Client: The target is a putative immunoglobulin domain protein from Trichinella, possibly a single domain of it: MWLKENVSVTALSSAEMRGELQLRCDAEGYDEPLYRWYHNGHRLRRSERVTWRGRRLTVHAVTVHDNGVYSCEAENSAGIVRSFEDYVLSLPVR

The starting binder is a nanobody: DVQLVESGGGLVQAGGSLRLSCAASGFTVGDYYMYWGRQAPGKGREWVSGIYPYSDITAYASSVKGRFTISRDNAKNTLYLQMNNLKPEDTALYYCVKVDVEYSGGGATVGNKFYWGQGTQVTVSS

The predicted pose of the binder on its target:
Amino acid sequence: MWLKENVSVTALSSAEMRGELQLRCDAEGYDEPLYRWYHNGHRLRRSERVTWRGRRLTVHAVTVHDNGVYSCEAENSAGIVRSFEDYVLSLPVR
Amino acid sequence: DVQLVESGGGLVQAGGSLRLSCAASGFTVGDYYMYWGRQAPGKGREWVSGIYPYSDITAYASSVKGRFTISRDNAKNTLYLQMNNLKPEDTALYYCVKVDVEYSGGGATVGNKFYWGQGTQVTVSS
């Protein structure tokens, strides 16, 4: 069982107003990790607008209220790692 | 040019305190997401604490919450990490990071760019 230390949060596509934010927690480990997601340091909770499956987070219909920093934790039997290179969403404010 | 210079590290007994500084030049610290990371010998990098642009919103790794406080002084263009109740497991090279957000021509966020300091060593003895 192992869990690699350096974890990045990577966008799977560009993000724009009212579109989708799709992020991947780039953890590497065996057994397969369980994932937790954070926005501005607060743990995200599942909802119709905020979902994830494994390492992939989706936030639907994003607005400026979704701006900020997204980070992840990955946990398996070897331990817990938190993302080091987080993702910053910064949609324009008009 | 972006420069980040960390200072304030040293040797301290368990239970002690240190305040780290990150002097920045080439940008205004309050305009960017910035964070402290650390790397213990033989270990990967670990995110410690971040502070959000234009606000006093902060975030902490669970291992340091309640013991460490991130802050900034925009007049001195400096980021701080107050570390209290230090433990041997806090021993690491500590460094600050600036994050730039990259945009497409339509204003969509397409990625981030990271700028990193060289770090300051913190050693906590039992």

Where does it sit?

Consultant: Numbering runs sequentially along each chain, with no antibody scheme. The site centers on target residues Arg82 to Pro92. The binder's Tyr35 and several framework residues surround the target's Phe84, while its CDR3 loop covers the target's Val88 and Ser90 and reaches the Ser14 to Glu16 loop. CDR2 meets the target's Asn40 and Val69. These structures and all effects on binding are a prediction model's presumably reasonable guesses, not measurements.

Client: The starting design is our incumbent, the one to beat. The first mutant changes binder tyrosine 52 to leucine, valine 110 to asparagine and asparagine 112 to methionine. Tyr52 lies against target Asn40 and Val69 and hydrogen-bonds to the Gly41 backbone. Val110 touches target Ser14, and Asn112 rests on target Tyr87 and Val88, hydrogen-bonding to the latter's backbone.

Consultant: Predicted affinity is far lower, and no reliable binding arrangement emerges. Methionine cannot reproduce asparagine's hydrogen bond, but any of the changes could be responsible.

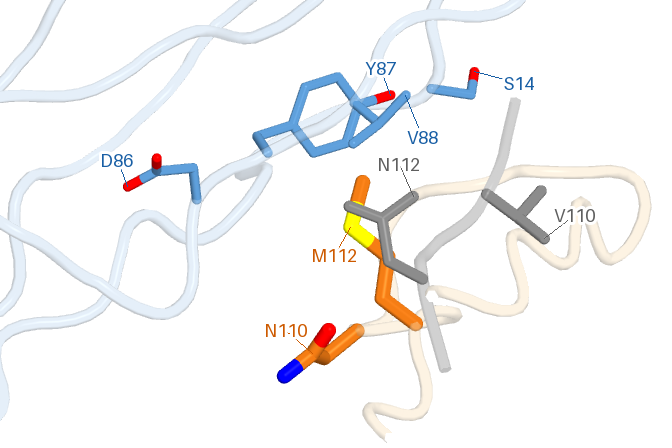
Asparagine 112 to methionine and valine 110 to asparagine near target Ser14, Tyr87 and Val88, with old side chains gray, new ones orange and target residues blue. Only one of the repeated predictions is pictured each time, with dashes for its possible hydrogen bonds; a bond that most other predictions lack is treated as absent in the text.

Client: What about tyrosine 52 to glutamate, giving up that ring, with glycine 107 to arginine? Gly107, in CDR3, only grazes target Pro92.

Consultant: Predicted affinity is about the same, so the incumbent stays. Glu52 hardly reaches the target, while Arg107 hydrogen-bonds to target Ser14 and forms a salt bridge with Glu16. The binder shifts: its Tyr35 leaves target Phe84, and its Trp47 meets target Asn40 and Val69. Gains and losses may cancel.

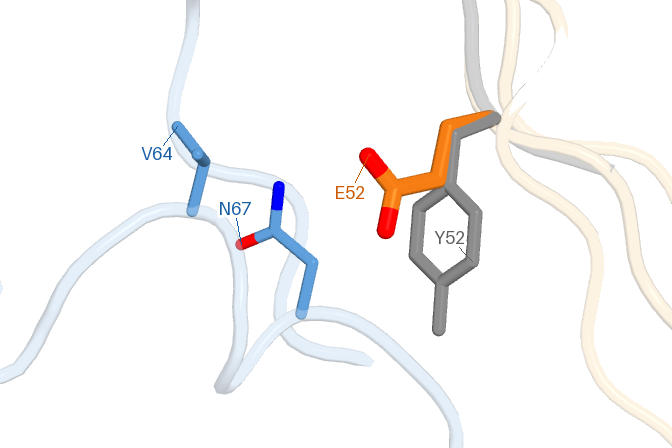
Tyrosine 52 to glutamate near target Val64 and Asn67, with the old binder laid onto the new pose.

Client: And threonine 109 to isoleucine? This CDR3 residue pairs backbones with target Ala15, touches Leu89 and hydrogen-bonds to the Ser90 backbone.

Consultant: The complex is predicted to be about as stable, and the change is not kept. Ile109 preserves the pairing and nestles among target Ala15, Leu89, Ser90 and Leu91. The binder again shifts and loses the contact between its Tyr35 and target Phe84, perhaps offsetting the added packing.

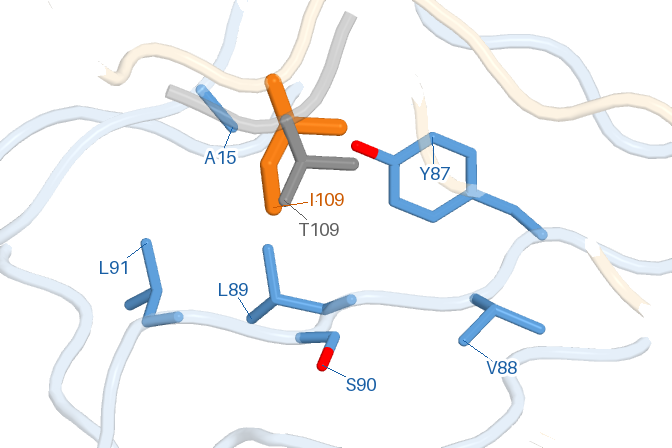
Threonine 109 to isoleucine among target Ala15, Leu89, Ser90 and Leu91.

Client: Its neighbor Ala108 leans on target Glu16. What does alanine 108 to arginine do?

Consultant: It leaves predicted affinity essentially unchanged, so alanine stays. Arg108 gains a salt bridge with target Glu16 and a hydrogen bond to Ser14. These may only just repay the cost of pulling charged groups from water and immobilizing a long side chain.

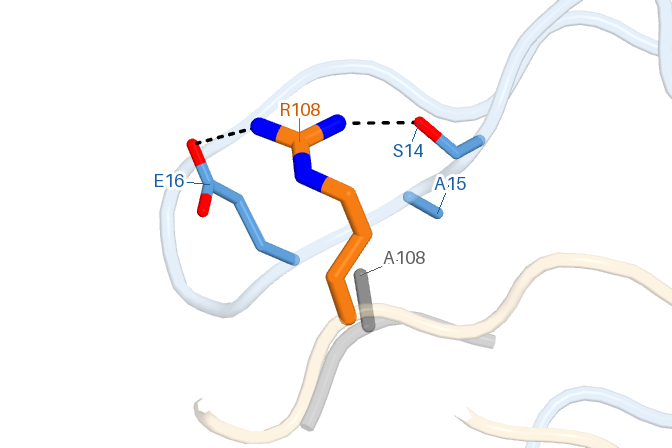
Alanine 108 to arginine beside target Ser14, Ala15 and Glu16.

Client: Take tyrosine 52 to asparagine with valine 99 to isoleucine. Tyr52 covers target Asn40 and Val69, and Val99, in CDR3, touches target Val88.

Consultant: Together they are predicted to destabilize the complex greatly. The binder cannot be placed with confidence, so lost aromatic packing and crowding at target Val88 are both only possibilities.

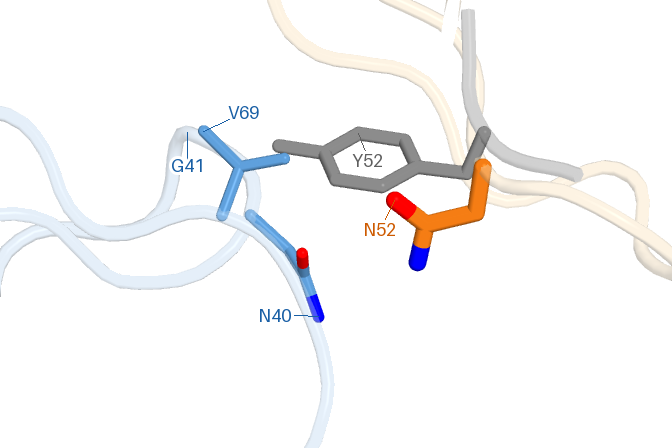
Tyrosine 52 to asparagine near target Asn40, Gly41 and Val69.

Client: What about tyrosine 33 to leucine alone? That CDR1 ring lies on target Val69 and Val88.

Consultant: Predicted affinity is lower, with no dependable placement. Leucine is hydrophobic too, which suggests that this patch needs the reach or flat shape of a ring.

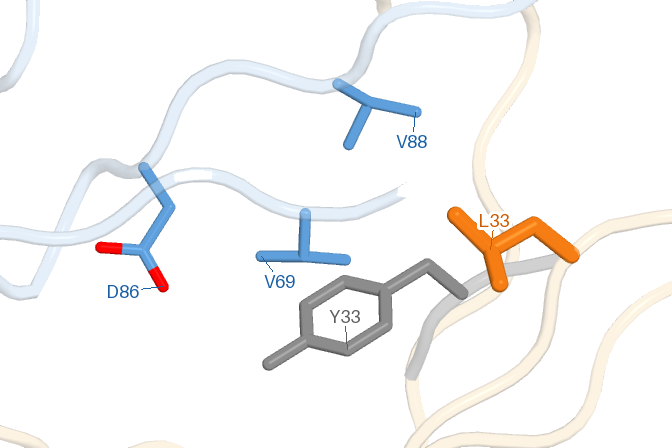
Tyrosine 33 to leucine near target Val69, Asp86 and Val88.

Client: And phenylalanine 114 to methionine, where CDR3 rests against target Glu85?

Consultant: This is predicted to destabilize the complex, and the binding geometry becomes uncertain. A rigid ring probably covers the glutamate's carbon atoms better than a flexible chain does.

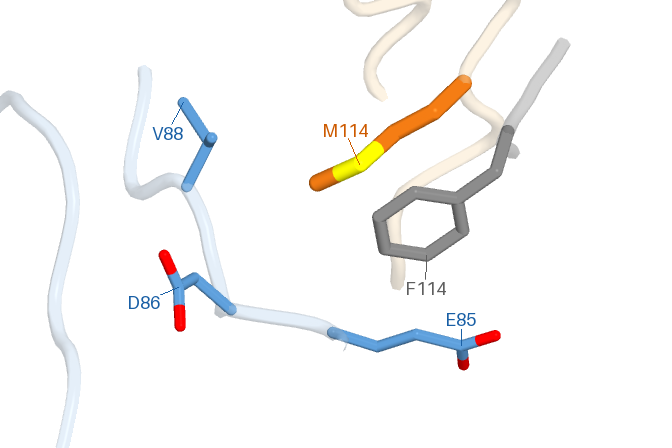
Phenylalanine 114 to methionine near target Glu85, Asp86 and Val88.

Client: Next come isoleucine 57 to tyrosine and alanine 108 to valine. Ile57, in CDR2, just brushes target Asn40, and Ala108 touches target Glu16.

Consultant: Predicted affinity is much higher, and this mutant becomes the incumbent. Tyr57 lies against target Asn40 and His42, Val108 stays on target Glu16, and the binder's Thr109 gains a hydrogen bond to the target's Ala15 backbone. The larger side chains plausibly fill space at both edges of the site, though their contributions cannot be separated.

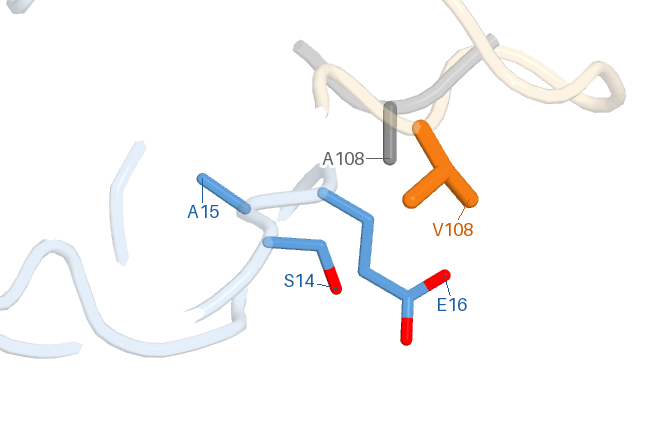
Alanine 108 to valine beside target Ser14, Ala15 and Glu16.

Client: From there, what about tyrosine 52 to phenylalanine and asparagine 112 to glycine? The old residues hydrogen-bond to the target backbone at Gly41 and Val88, respectively.

Consultant: The pair is predicted to destabilize the complex severely, leaving no trustworthy structure. Both changes remove hydrogen-bonding groups, and glycine may also loosen CDR3.

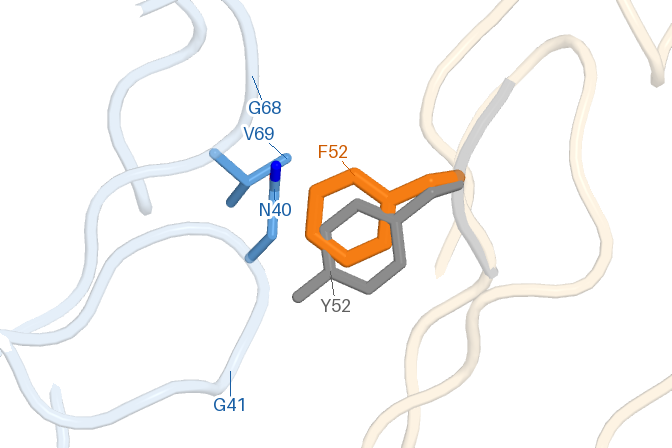
Tyrosine 52 to phenylalanine near target Asn40, Gly41 and Val69, with the mutant laid onto the earlier design's pose.

Client: Consider tyrosine 52 to valine, over target Asn40 and Val69, with valine 101 to tryptophan. Val101, in CDR3, sits against target Val88 and Ser90.

Consultant: Predicted affinity is far lower, and the new contacts cannot be read reliably. Tryptophan may be too bulky for its space, or valine too short to replace a ring.

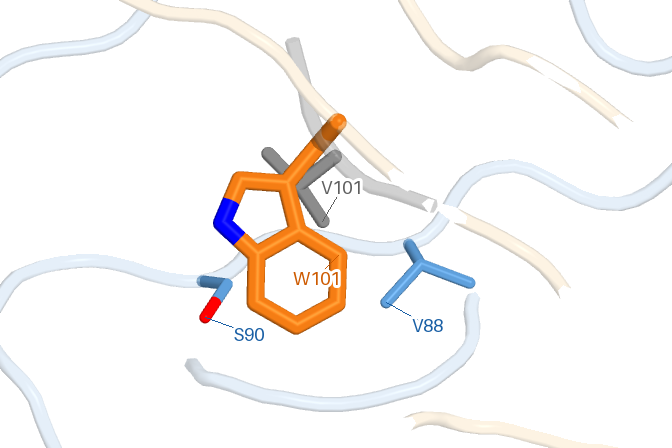
Valine 101 to tryptophan beside target Val88 and Ser90.

Client: How about tyrosine 57 to tryptophan and tyrosine 103 to phenylalanine? Tyr57 touches target Asn40 and His42, while Tyr103, in CDR3, hydrogen-bonds to the side chain and backbone of target Ser90.

Consultant: This mutant has lower predicted affinity. Both new rings keep their packing partners, but Phe103 makes no hydrogen bonds to target Ser90. The missing hydroxyl is a likely cause, although Trp57 may contribute, and the binder's Thr109 also switches a hydrogen bond from target Ala15 to Ser90.

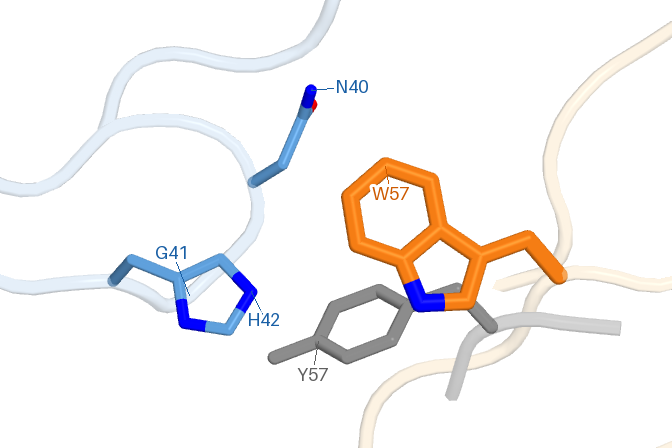
Tyrosine 57 to tryptophan near target Asn40, Gly41 and His42.

Client: And tyrosine 33 to histidine with asparagine 112 to aspartate? Tyr33 now hydrogen-bonds to target Asp86 as well as covering Val69 and Val88. Asn112 still holds the target's Val88 backbone.

Consultant: They are predicted to destabilize the complex strongly, with no convincing placement. Aspartate cannot donate a hydrogen bond as asparagine does, and it would bring negative charge near target Asp86. Histidine may also cover the valines poorly.

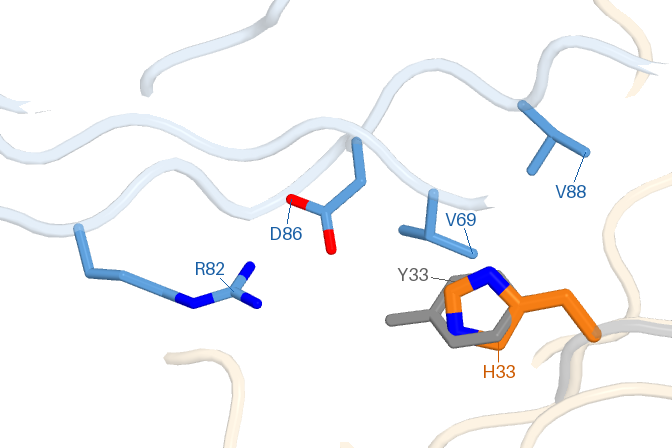
Tyrosine 33 to histidine near target Val69, Asp86 and Val88, with the mutant laid onto the earlier design's pose.

Client: What of tyrosine 35 to tryptophan and tyrosine 57 to phenylalanine? Tyr35, in CDR1, touches target Phe84 and hydrogen-bonds to its backbone. Tyr57 meets target Asn40 and His42.

Consultant: Predicted affinity is much lower, and the binder's position is unresolved. Tryptophan may crowd target Phe84 while giving up the hydrogen bond, but losing the hydroxyl at 57 could matter too.

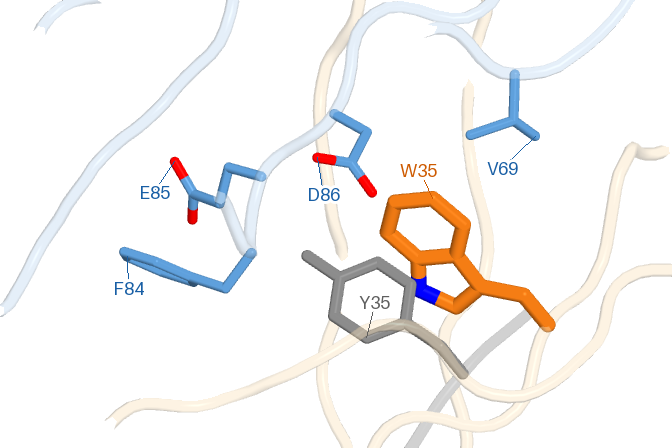
Tyrosine 35 to tryptophan near target Val69, Phe84, Glu85 and Asp86.

Client: How does threonine 109 to valine fare? In the incumbent, Thr109 hydrogen-bonds to target Tyr87 and the Ala15 backbone.

Consultant: It is predicted to stabilize the complex and is carried forward. Val109 retains the backbone pairing with target Ala15 and settles against Leu89, although the binder's Tyr103 loses its packing on target Ser90. Valine replaces threonine's hydroxyl with a methyl, which probably suits the leucine. The larger isoleucine, in the earlier background, shifts the binder without a predicted gain, so size may matter.

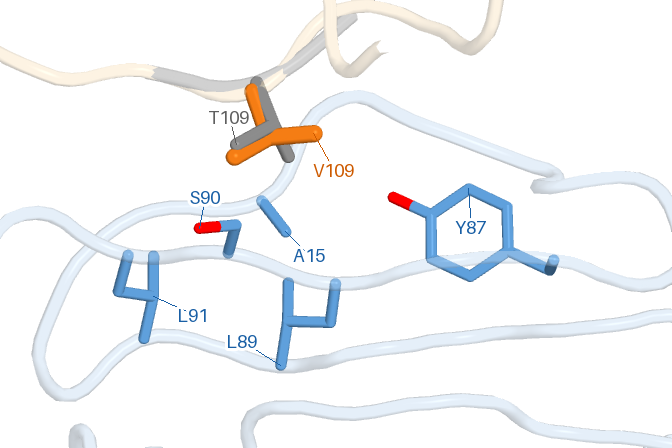
Threonine 109 to valine among target Ala15, Tyr87 and Leu89.

Client: Now valine 29 to isoleucine in CDR1, with tyrosine 54 to glycine and alanine 59 to aspartate in CDR2. Tyr54 skims target Ser90, and the others have no consistent target contact.

Consultant: Predicted affinity is higher, so all three enter the incumbent. Asp59 only grazes target Gly41, and Ile29 and Gly54 have no lasting partner on the target. These contacts do not explain the gain.

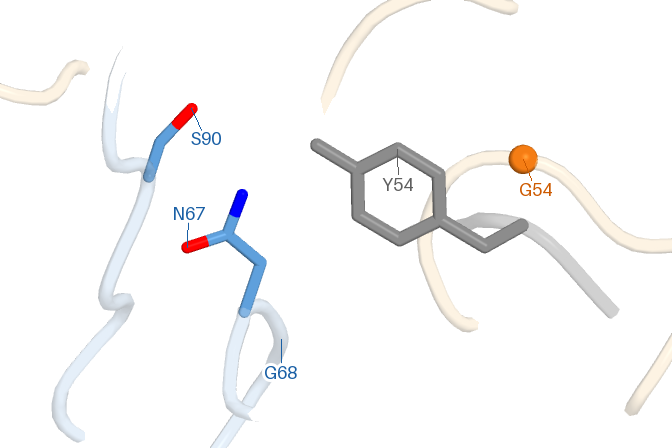
Tyrosine 54 to glycine near target Asn67, Gly68 and Ser90.

Client: What about valine 108 to alanine, valine 109 to threonine and asparagine 112 to serine? On the target, Val108 touches Glu16, Val109 meets Ala15 and Leu89, and Asn112 holds Tyr87 and Val88.

Consultant: The combination is predicted to destabilize the complex greatly. Ala108 and Thr109 keep those partners, but Ser112 scarcely reaches the target and loses the hydrogen bond to its Val88 backbone. Serine is probably too short, though this mutant also reverses two previously kept changes.

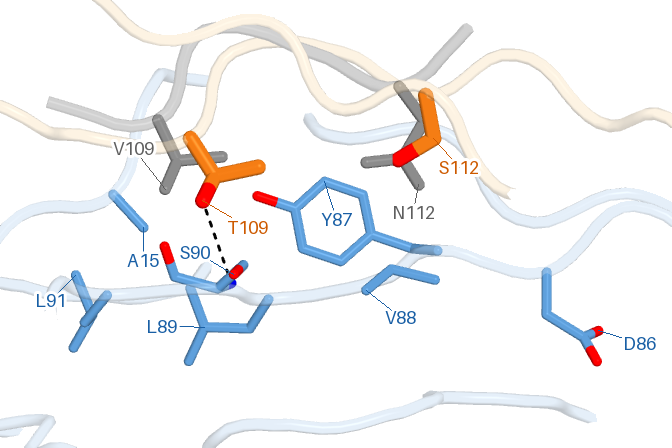
Valine 109 to threonine and asparagine 112 to serine near target Ala15, Tyr87, Val88 and Leu89.

Client: Take tyrosine 33 to phenylalanine, tyrosine 35 to serine and tyrosine 103 to histidine. These tyrosines touch and hydrogen-bond to target Asp86, Phe84 and Ser90, respectively.

Consultant: Predicted affinity ends up far lower. Phe33 keeps target Val69 and Val88 but loses Asp86. Ser35 has no steady hold on the target, and His103 retains only a hydrogen bond to the target's Ser90 backbone. The lost packing and hydrogen bonds probably add up.

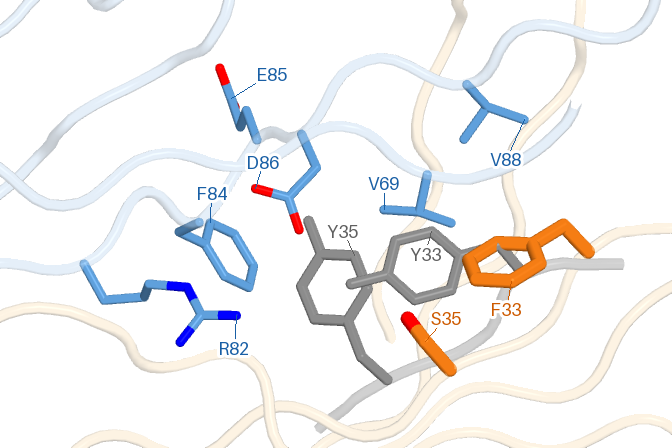
Tyrosine 33 to phenylalanine and tyrosine 35 to serine near target Val69, Phe84, Asp86 and Val88.

Client: And tyrosine 52 to glutamate with valine 101 to serine? Tyr52 now lies across target Asn40, Gly41 and Val69, and Val101 against target Val88 and Ser90.

Consultant: This is predicted to destabilize the complex sharply, and no credible arrangement remains. Both changes remove nonpolar surface. Glu52 is tolerated in the earlier mutant carrying Arg107, so the difference may lie in Ser101, the absent arginine or the changed background.

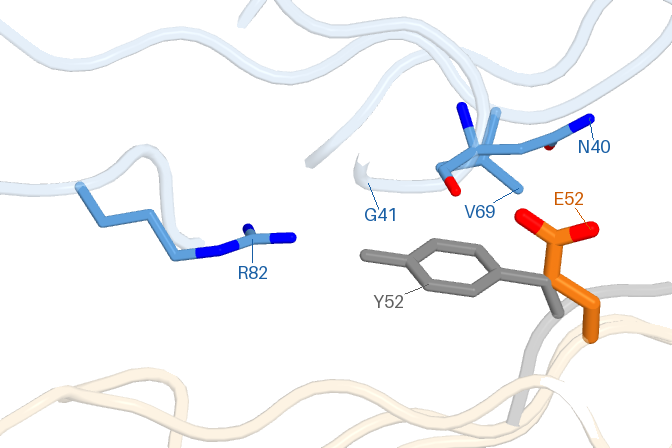
Tyrosine 52 to glutamate near target Asn40, Gly41 and Val69, with the mutant laid onto the earlier design's pose.

Client: Which design comes out best overall?

Consultant: The one that adds Ile29, Gly54, Tyr57, Asp59, Val108 and Val109. Its interface is confidently modelled, and its predicted affinity is far higher than the starting design's. Its sequence is: DVQLVESGGGLVQAGGSLRLSCAASGFTIGDYYMYWGRQAPGKGREWVSGIYPGSDYTDYASSVKGRFTISRDNAKNTLYLQMNNLKPEDTALYYCVKVDVEYSGGGVVVGNKFYWGQGTQVTVSS

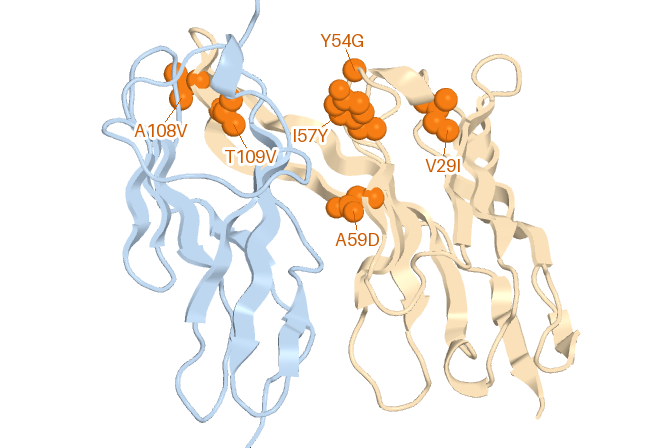
The whole final complex, with the target pale blue, the binder pale orange and side chains that differ from the start as orange spheres.

Client: So what does this target want from a binder?

Consultant: The predictions favor tyrosines that both pack and hydrogen-bond: binder Tyr33 at target Val69, Asp86 and Val88, Tyr35 at target Phe84, and Tyr103 at target Ser90. They favor keeping the binder's Phe114 against target Glu85, and its compact Val99 and Val101 and the Asn112 amide around target Val88. Binder Tyr52 also looks worth keeping, though it is never changed alone.

At the edges, they favor small branched hydrophobic residues at binder positions 108 and 109. Tyr57 arrives with Val108 in the largest predicted gain, but is not among the final design's main contacts.

They argue against replacing rings with nonaromatic chains at 33 and 114. With less certainty, because those changes come in groups, they also discourage removing the interface hydroxyls, replacing Asn112 or adding bulk at 35, 99 and 101. New salt bridges to target Glu16 bring no net predicted gain, so close fit looks more promising than added charge.